Target, a DUF3848 domain-containing protein from Eubacteriales: MTNEEMMRQLYERMAAEQQKYKAWLLEQPPNVILDNACKYTVREDIVMEMEVLKLTDAQAAALLRSRTPLADVYRAWEQAETHHMDDVRDVIEARADTVIQAEKEKGQREER

Starting binder, a nanobody (VHH): EVQLVESGGGLVQAGGSLRLSCVASGIDISNDYMAWYRQPPGNERDWVATIGGGGTFYADSVKGRFTVSRDNAKNTLYLQMNSLEPEDTATYYCWDADNVIWGQGTLVTVSS

In silico complex, binder last:
């Protein structure tokens, strides 16, 4: 099996997994849907990245050994060290600093 | 090998009770969203109940009659079915939403 064939098969398997997960989720009460929204979005992102990601033959073959490669990757993502809360903090601080600087510039113009 | 294996199905008279079990192997279901589905003869698979996020959720047709629960020490999901009606006749399936896997099913027949 060529790398291109393995990558296509891997993408199709992950997309089918996501469709099954989505179908279950859509049958749930709204609060369950909301509780799983982040997970749904991350799984969508993994499938999307598979359209452009380049894996070696060994990597593609390793993931294809699983019937549920999307669940496997999501589990690894869930356990991985992330920078999400660092980014949230940085954006909050940056927005505050933007507002502070804008107020200083208004005050300087008005004093003249 | 990752598996969900249902058991406890059988023939029961209307008004009776039955407890289904779903034993997981190869995965730990303690923190997963788990569900029961059923497929009546000649019909599509219908959602029955969900357990996860500290809560339980039920389809309107089974609310008050069925109870989903789990025993984490035994890695097992349960469905307690009371006040059974002939319309509850179906193959019952266990579903792990986090791992996106089905069990093989267990047949419940409710006679009038």
């Amino acid at each position: 099996m060529t790398n291109e064939e393995m990558m296509r098969q891997l993408y199709e398997r992950m997309a089918a997994e996501q469709q099954k997960y989505k179908a279950w989720l859509l049958e749930q009460p709204p609060n369950v849907i909301l509780d799983n929204a982040c997970k749904y979005t991350v799984r969508e992102d993994i499938v999307m990245e598979m359209e452009v990601l380049k894996l070696t033959d060994a990597q593609a073959a390793a993931l294809l050994r699983s019937r549920t490669p999307l669940a496997d990757v999501y589990r690894a993502w869930e356990q991985a060290e992330t920078h999400h809360m660092d980014d949230v903090r940085d954006v909050i601080e940056a927005r505050a600093d933007t507002v502070i600087q804008a107020e200083k510039e208004k005050g300087q113009r008005e004093e003249r | 090998e990752v598996q969900l294996v249902e058991s406890g199905g059988g023939l029961v008279q209307a008004g009776g009770s039955l407890r289904l079990s779903c034993v997981a192997s190869g995965i730990d279901i303690s923190n997963d969203y788990m569900a029961w589905y059923r497929q009546p003869p000649g019909n599509e698979r219908d959602w029955v109940a969900t357990i996860g996020g500290g809560g339980t959720f039920y389809a309107d047709s089974v609310k008050g009659r069925f109870t989903v629960s789990r025993d984490n020490a035994k890695n097992t999901l349960y469905l307690q079915m009371n006040s059974l009606e002939p319309e509850d006749t179906a193959t019952y399936y266990c579903w792990d939403a986090d791992n996106v896997i089905w069990g093989q099913g267990t047949l419940v027949t409710v006679s009038s």

The site is mostly helical. Binder residues Y33, Y37, W95 and A97 gather around the target's W24, while the target's charged E27, K39 and R75 offer polar contacts. Numbering is sequential along each chain and follows no antibody scheme.

All structures and outcomes here are computed predictions, not assay measurements. Each design mutates the template, meaning the best binder so far.

## Design 1

What does V to T at position 100, in CDR3, do?

Result: It is predicted to be beneficial, and T100 enters the template. Valine lies against target E17, K20 and Y21; threonine keeps the last two, and binder D98 gains a backbone hydrogen bond to target R43. A similar shape bearing a hydroxyl may suit these polar surroundings.

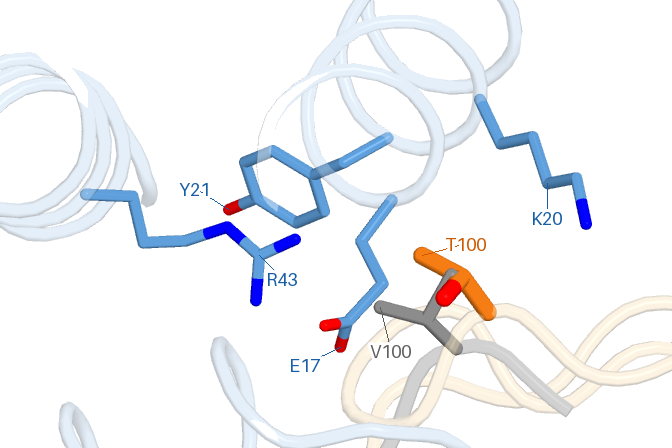
V to T at position 100 near target E17, K20, Y21 and R43, with the old side chain gray, the new one orange and target residues blue. Throughout, dashed lines are the polar contacts of just the one model drawn; the text counts only contacts that most of the models share.

## Design 2

How does W to R at position 95, in CDR3, fare?

Result: The design ranks far lower. Tryptophan rests on target K20 and W24, whereas arginine finds no lasting partner. It probably suffers both from losing the aromatic face and from bringing positive charge near a lysine.

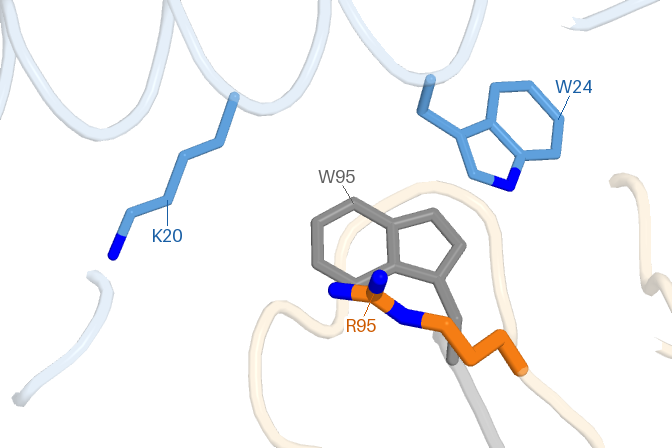
W to R at position 95, with target K20 and W24.

## Design 3

What about Y to R at position 33, in CDR1, with W to Y at position 95?

Result: Binding is much less likely, by the model. Both original rings touch target W24, and the variant cannot be placed with confidence. Either mutation could be responsible.

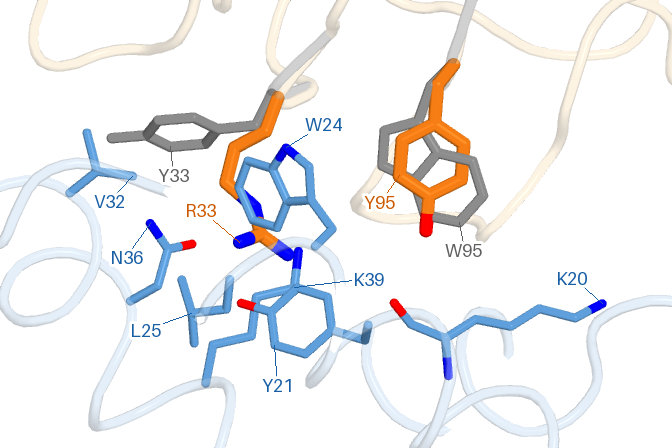
Y to R at position 33 and W to Y at position 95, overlaid on the template's pose near target K20, W24, V32 and N36.

## Design 4

What follows from A to F at position 35, in CDR1?

Result: A much weaker binder is expected. Alanine only grazes target W24, and phenylalanine yields no reliable binding pose, perhaps because its ring has no room.

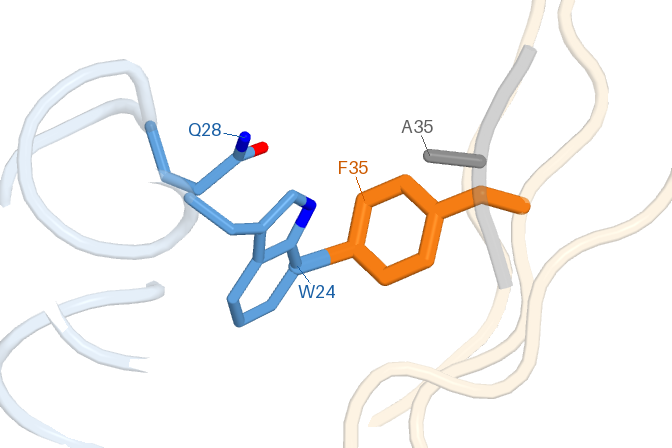
A to F at position 35, with target W24 and Q28.

## Design 5

How do W to Y at position 95 and D to W at position 98 combine in CDR3?

Result: The pair is predicted to be strongly deleterious. In the template, W95 meets target K20 and W24, and D98 forms a salt bridge with target K39. The mutations shrink that ring and remove that charge, but their effects cannot be separated, and no dependable pose emerges.

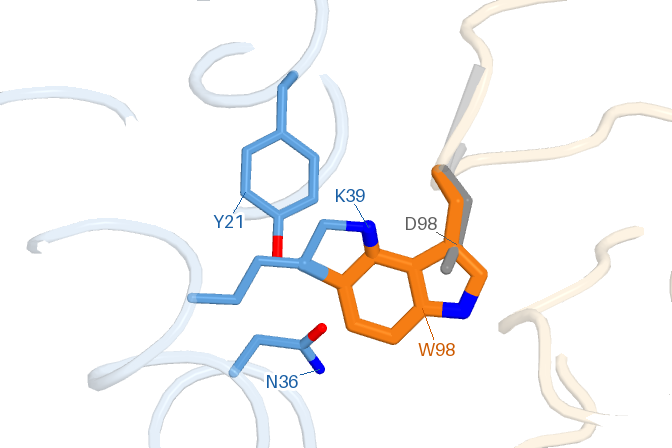
D to W at position 98, with target Y21, N36 and K39.

## Design 6

What comes of Y to D at position 33 with A to G at position 35?

Result: This design ranks far below the template. Aspartate still touches target W24 and bonds to target Y21 and K39, but gives up tyrosine's packing against target V32 and N36. Glycine makes no stable contact, and binder Y37 loses its hydrogen bond to target E27. The new polar links apparently cannot cover these losses.

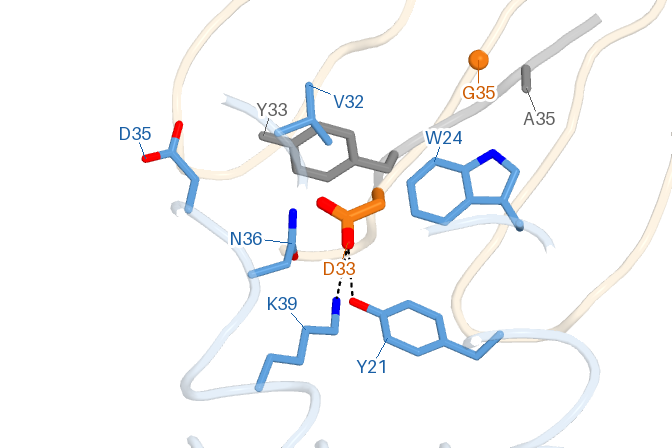
Y to D at position 33 and A to G at position 35, with target Y21, W24, V32, N36 and K39.

## Design 7

What is the effect of A to T at position 35?

Result: A stronger binder is expected, and T35 joins T100 in the template. Where alanine merely brushes target W24, threonine packs against it and forms a hydrogen bond, suggesting that a small polar group fits here. Binder Y33 and W47 also gain hydrogen bonds, to target D35 and Q28 respectively.

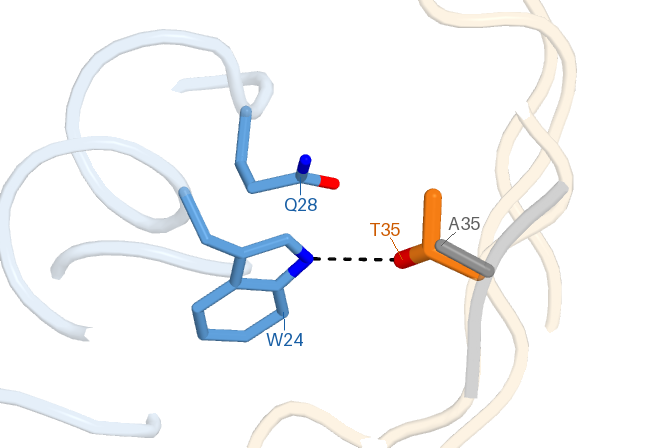
A to T at position 35, with target W24 and Q28.

## Design 8

Where does T to R at position 35, with T to V at position 100, rank?

Result: It ranks far lower. The hydroxyl that bonds to target W24 is gone, and the pose is uncertain. Long arginine may crowd that spot, although valine at position 100 is already the poorer choice in design 1.

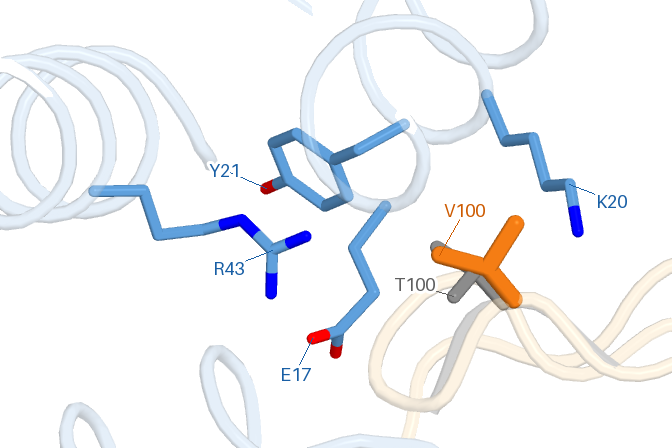
T to V at position 100, overlaid on the template's pose near target E17, K20, Y21 and R43.

## Design 9

What does A to G at position 97, in CDR3, change?

Result: The mutation is predicted to be deleterious. Alanine's methyl group sits against target W24, while glycine scarcely reaches target Y21 and W24. Lost packing and a floppier loop are plausible causes.

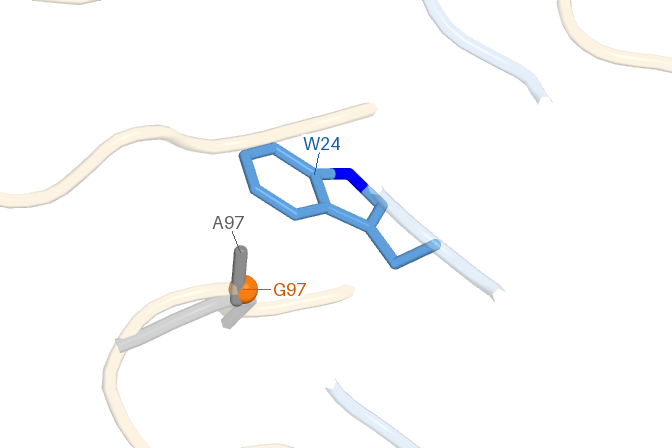
A to G at position 97, with target W24.

## Design 10

How does Y to R at position 33 do alone?

Result: By the model, this design is far less likely to bind. Tyrosine covers target W24, V32 and N36 and hydrogen bonds to target D35. Arginine gives no trustworthy pose, suggesting that this patch prefers a ring to a flexible, charged chain.

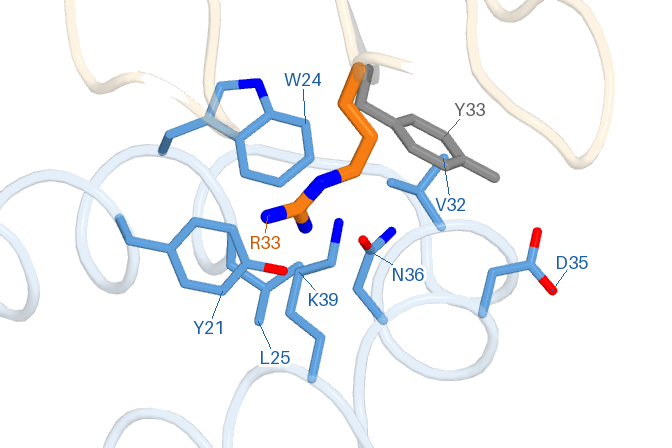
Y to R at position 33, overlaid on the template's pose near target W24, V32, D35 and N36.

## Design 11

And Y to L at position 33?

Result: It ranks much lower. Leucine touches target Y21, W24 and N36, but loses target V32 and D35, and the binder shifts. CDR1 gains backbone hydrogen bonds to target K39 and R75, while binder T35 and Y37 lose their hydrogen bonds to target W24 and E27. Hydrophobicity alone seems insufficient here.

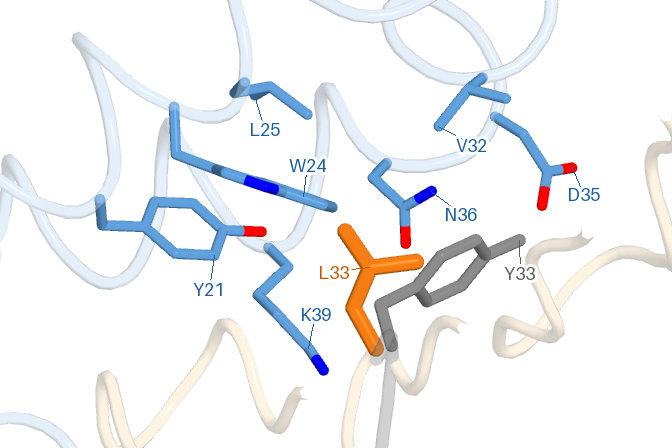
Y to L at position 33, with target Y21, W24, V32, D35 and N36.

## Design 12

What happens with T to S at position 100?

Result: The design is expected to be a weaker binder. Serine keeps a hydroxyl but only skims target E17, K20 and R43. Threonine's methyl group probably supports the packing against target K20 and Y21.

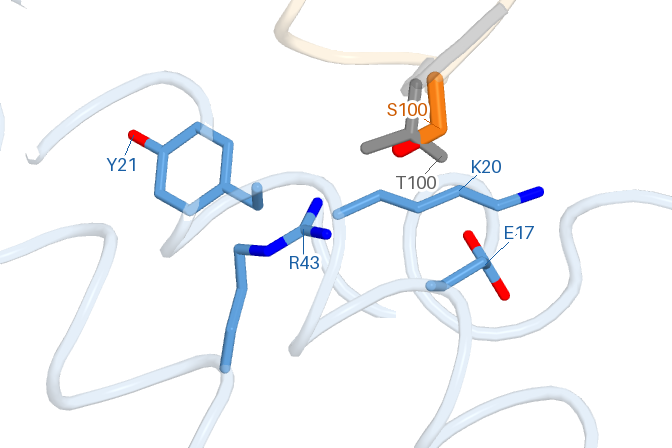
T to S at position 100, with target E17, K20, Y21 and R43.

## Design 13

What do F to W at position 57, in CDR2, and A to L at position 97 do together?

Result: They are predicted to be highly deleterious. The template's F57 lies on target P29 and V32, and its A97 on target W24. With both enlarged, the binder has no convincing placement; crowding at either position could explain this.

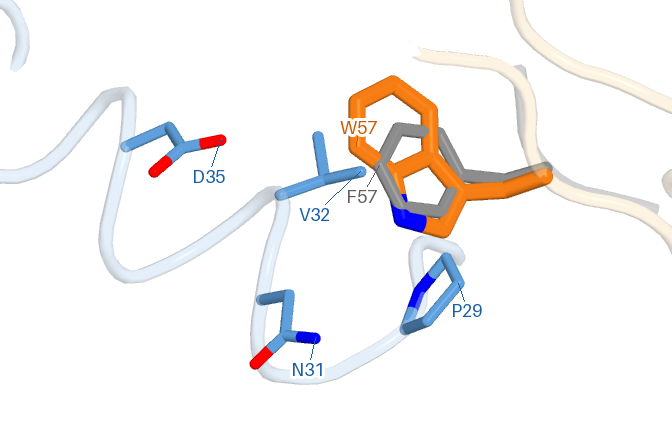
F to W at position 57, with target P29, N31, V32 and D35.

## Design 14

How does T to F at position 100 compare with the template?

Result: It ranks far lower. Phenylalanine keeps target Y21, trades target K20 for R43, and makes a backbone hydrogen bond to target R67. Binder Y33 loses its hydrogen bond to target D35, so the added bulk may disturb the wider fit.

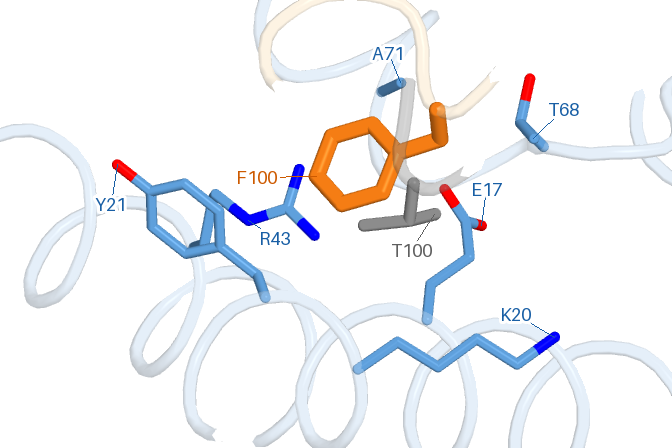
T to F at position 100, with target K20, Y21 and R43.

## Design 15

What does T to E at position 35 bring?

Result: Binding becomes much less likely, by the model. Glutamate retains the packing and hydrogen bond with target W24. Despite some new CDR3 contacts, binder Y37 no longer rests on that ring, and binder Y33 loses its bond to target D35 and its packing on target N36. The longer, charged side chain may unsettle its neighbours.

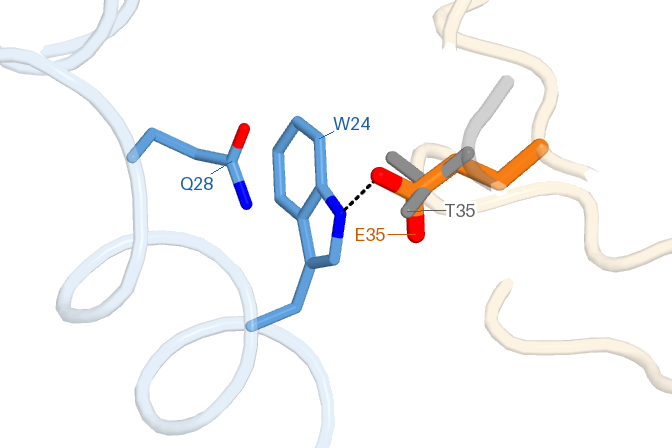
T to E at position 35, with target W24 and Q28.

## Design 16

What about Y to W at position 33 with N to L at position 99, in CDR3?

Result: The design ranks higher, and both mutations pass into the template. Tryptophan spreads across target W24, V32, D35 and N36, without tyrosine's hydrogen bond. Leucine gives up asparagine's hydrogen bond to target R75 and only brushes target T68, A71 and R75.

Target R75 instead engages CDR1, through packing with I27, a backbone hydrogen bond with D28 and a salt bridge with D32, while binder F57 leaves target P29. The broader ring, the arginine's new partners or both may explain the gain; neither mutation is tested alone.

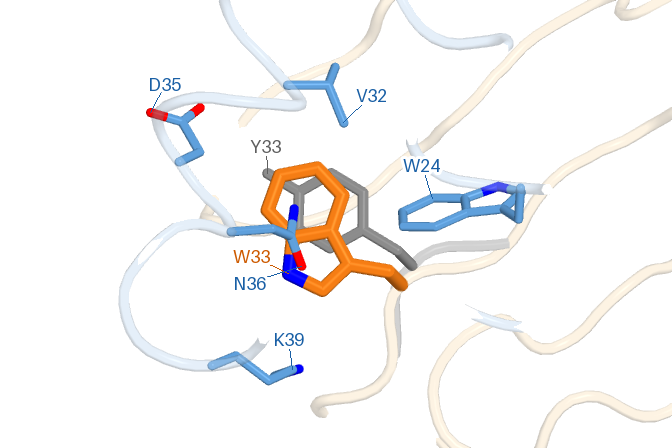
Y to W at position 33, with target W24, V32, D35, N36 and K39.

## Design 17

How does T to I at position 100 turn out?

Result: A much weaker binder is expected. Isoleucine still lies against target K20 and Y21 and adds a backbone hydrogen bond to target R67, but binder D28 and D98 lose theirs to target R75 and R43. These changes only partly explain so large a drop.

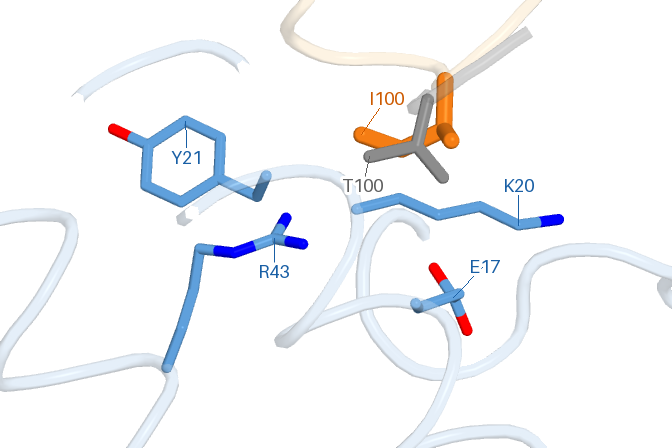
T to I at position 100, with target E17, K20, Y21 and R43.

## Design 18

What follows from T to A at position 35 with L to D at position 99?

Result: The pair is predicted to be deleterious. Alanine forfeits the hydrogen bond to target W24. Unlike leucine, aspartate forms a salt bridge with target R75, but it sits near the like-charged target D72, and binder I27 and D28 lose their hold on that arginine. Either mutation may contribute.

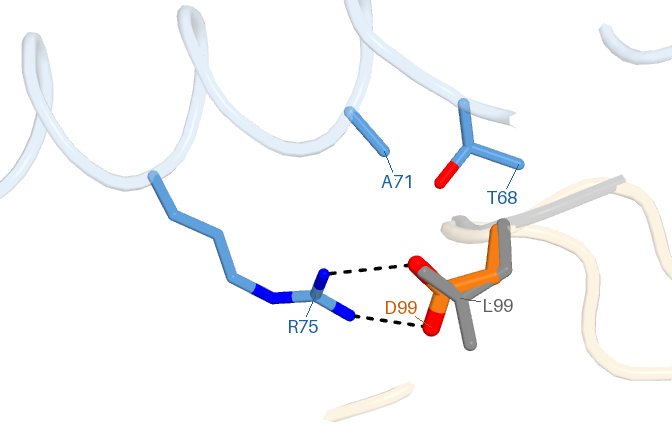
L to D at position 99, with target T68, A71 and R75.

## The best design

Design 16 is the overall best: EVQLVESGGGLVQAGGSLRLSCVASGIDISNDWMTWYRQPPGNERDWVATIGGGGTFYADSVKGRFTVSRDNAKNTLYLQMNSLEPEDTATYYCWDADLTIWGQGTLVTVSS

It ranks far higher than the start and carries Y to W at position 33, A to T at position 35, N to L at position 99 and V to T at position 100.

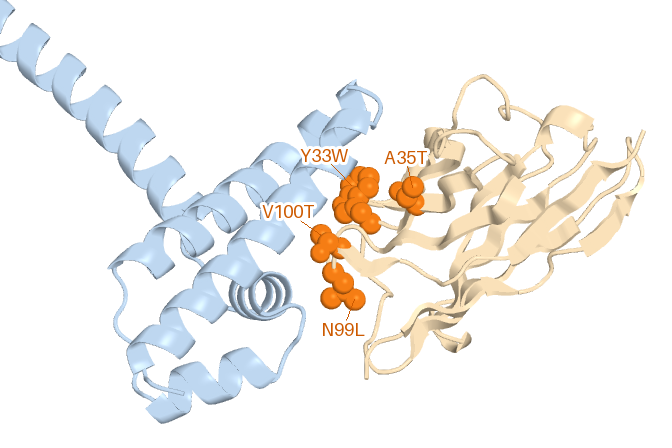
The final complex, with the target pale blue, the binder pale orange and side chains that differ from the start as orange spheres.

What does this target want from a binder?

The predictions favor a close fit around target W24: a large aromatic at binder position 33, a hydrogen-bonding threonine at 35, tryptophan at 95 and alanine at 97. Binder Y37, W47, T50 and F57 extend the interface over target E27, Q28, P29 and V32, though none is varied alone.

At the polar edge, they favor threonine at position 100, whose compact branch and hydroxyl both appear useful. The best design also keeps binder D98 paired with target K39, and has leucine at 99 with CDR1 holding target R75.

They disfavor arginine or leucine at 33, bulky or charged side chains at 35, arginine at 95, glycine at 97, and either serine or larger hydrophobic residues at 100. A new salt bridge is no assurance of better predicted binding when contacts around target W24 are lost along the way.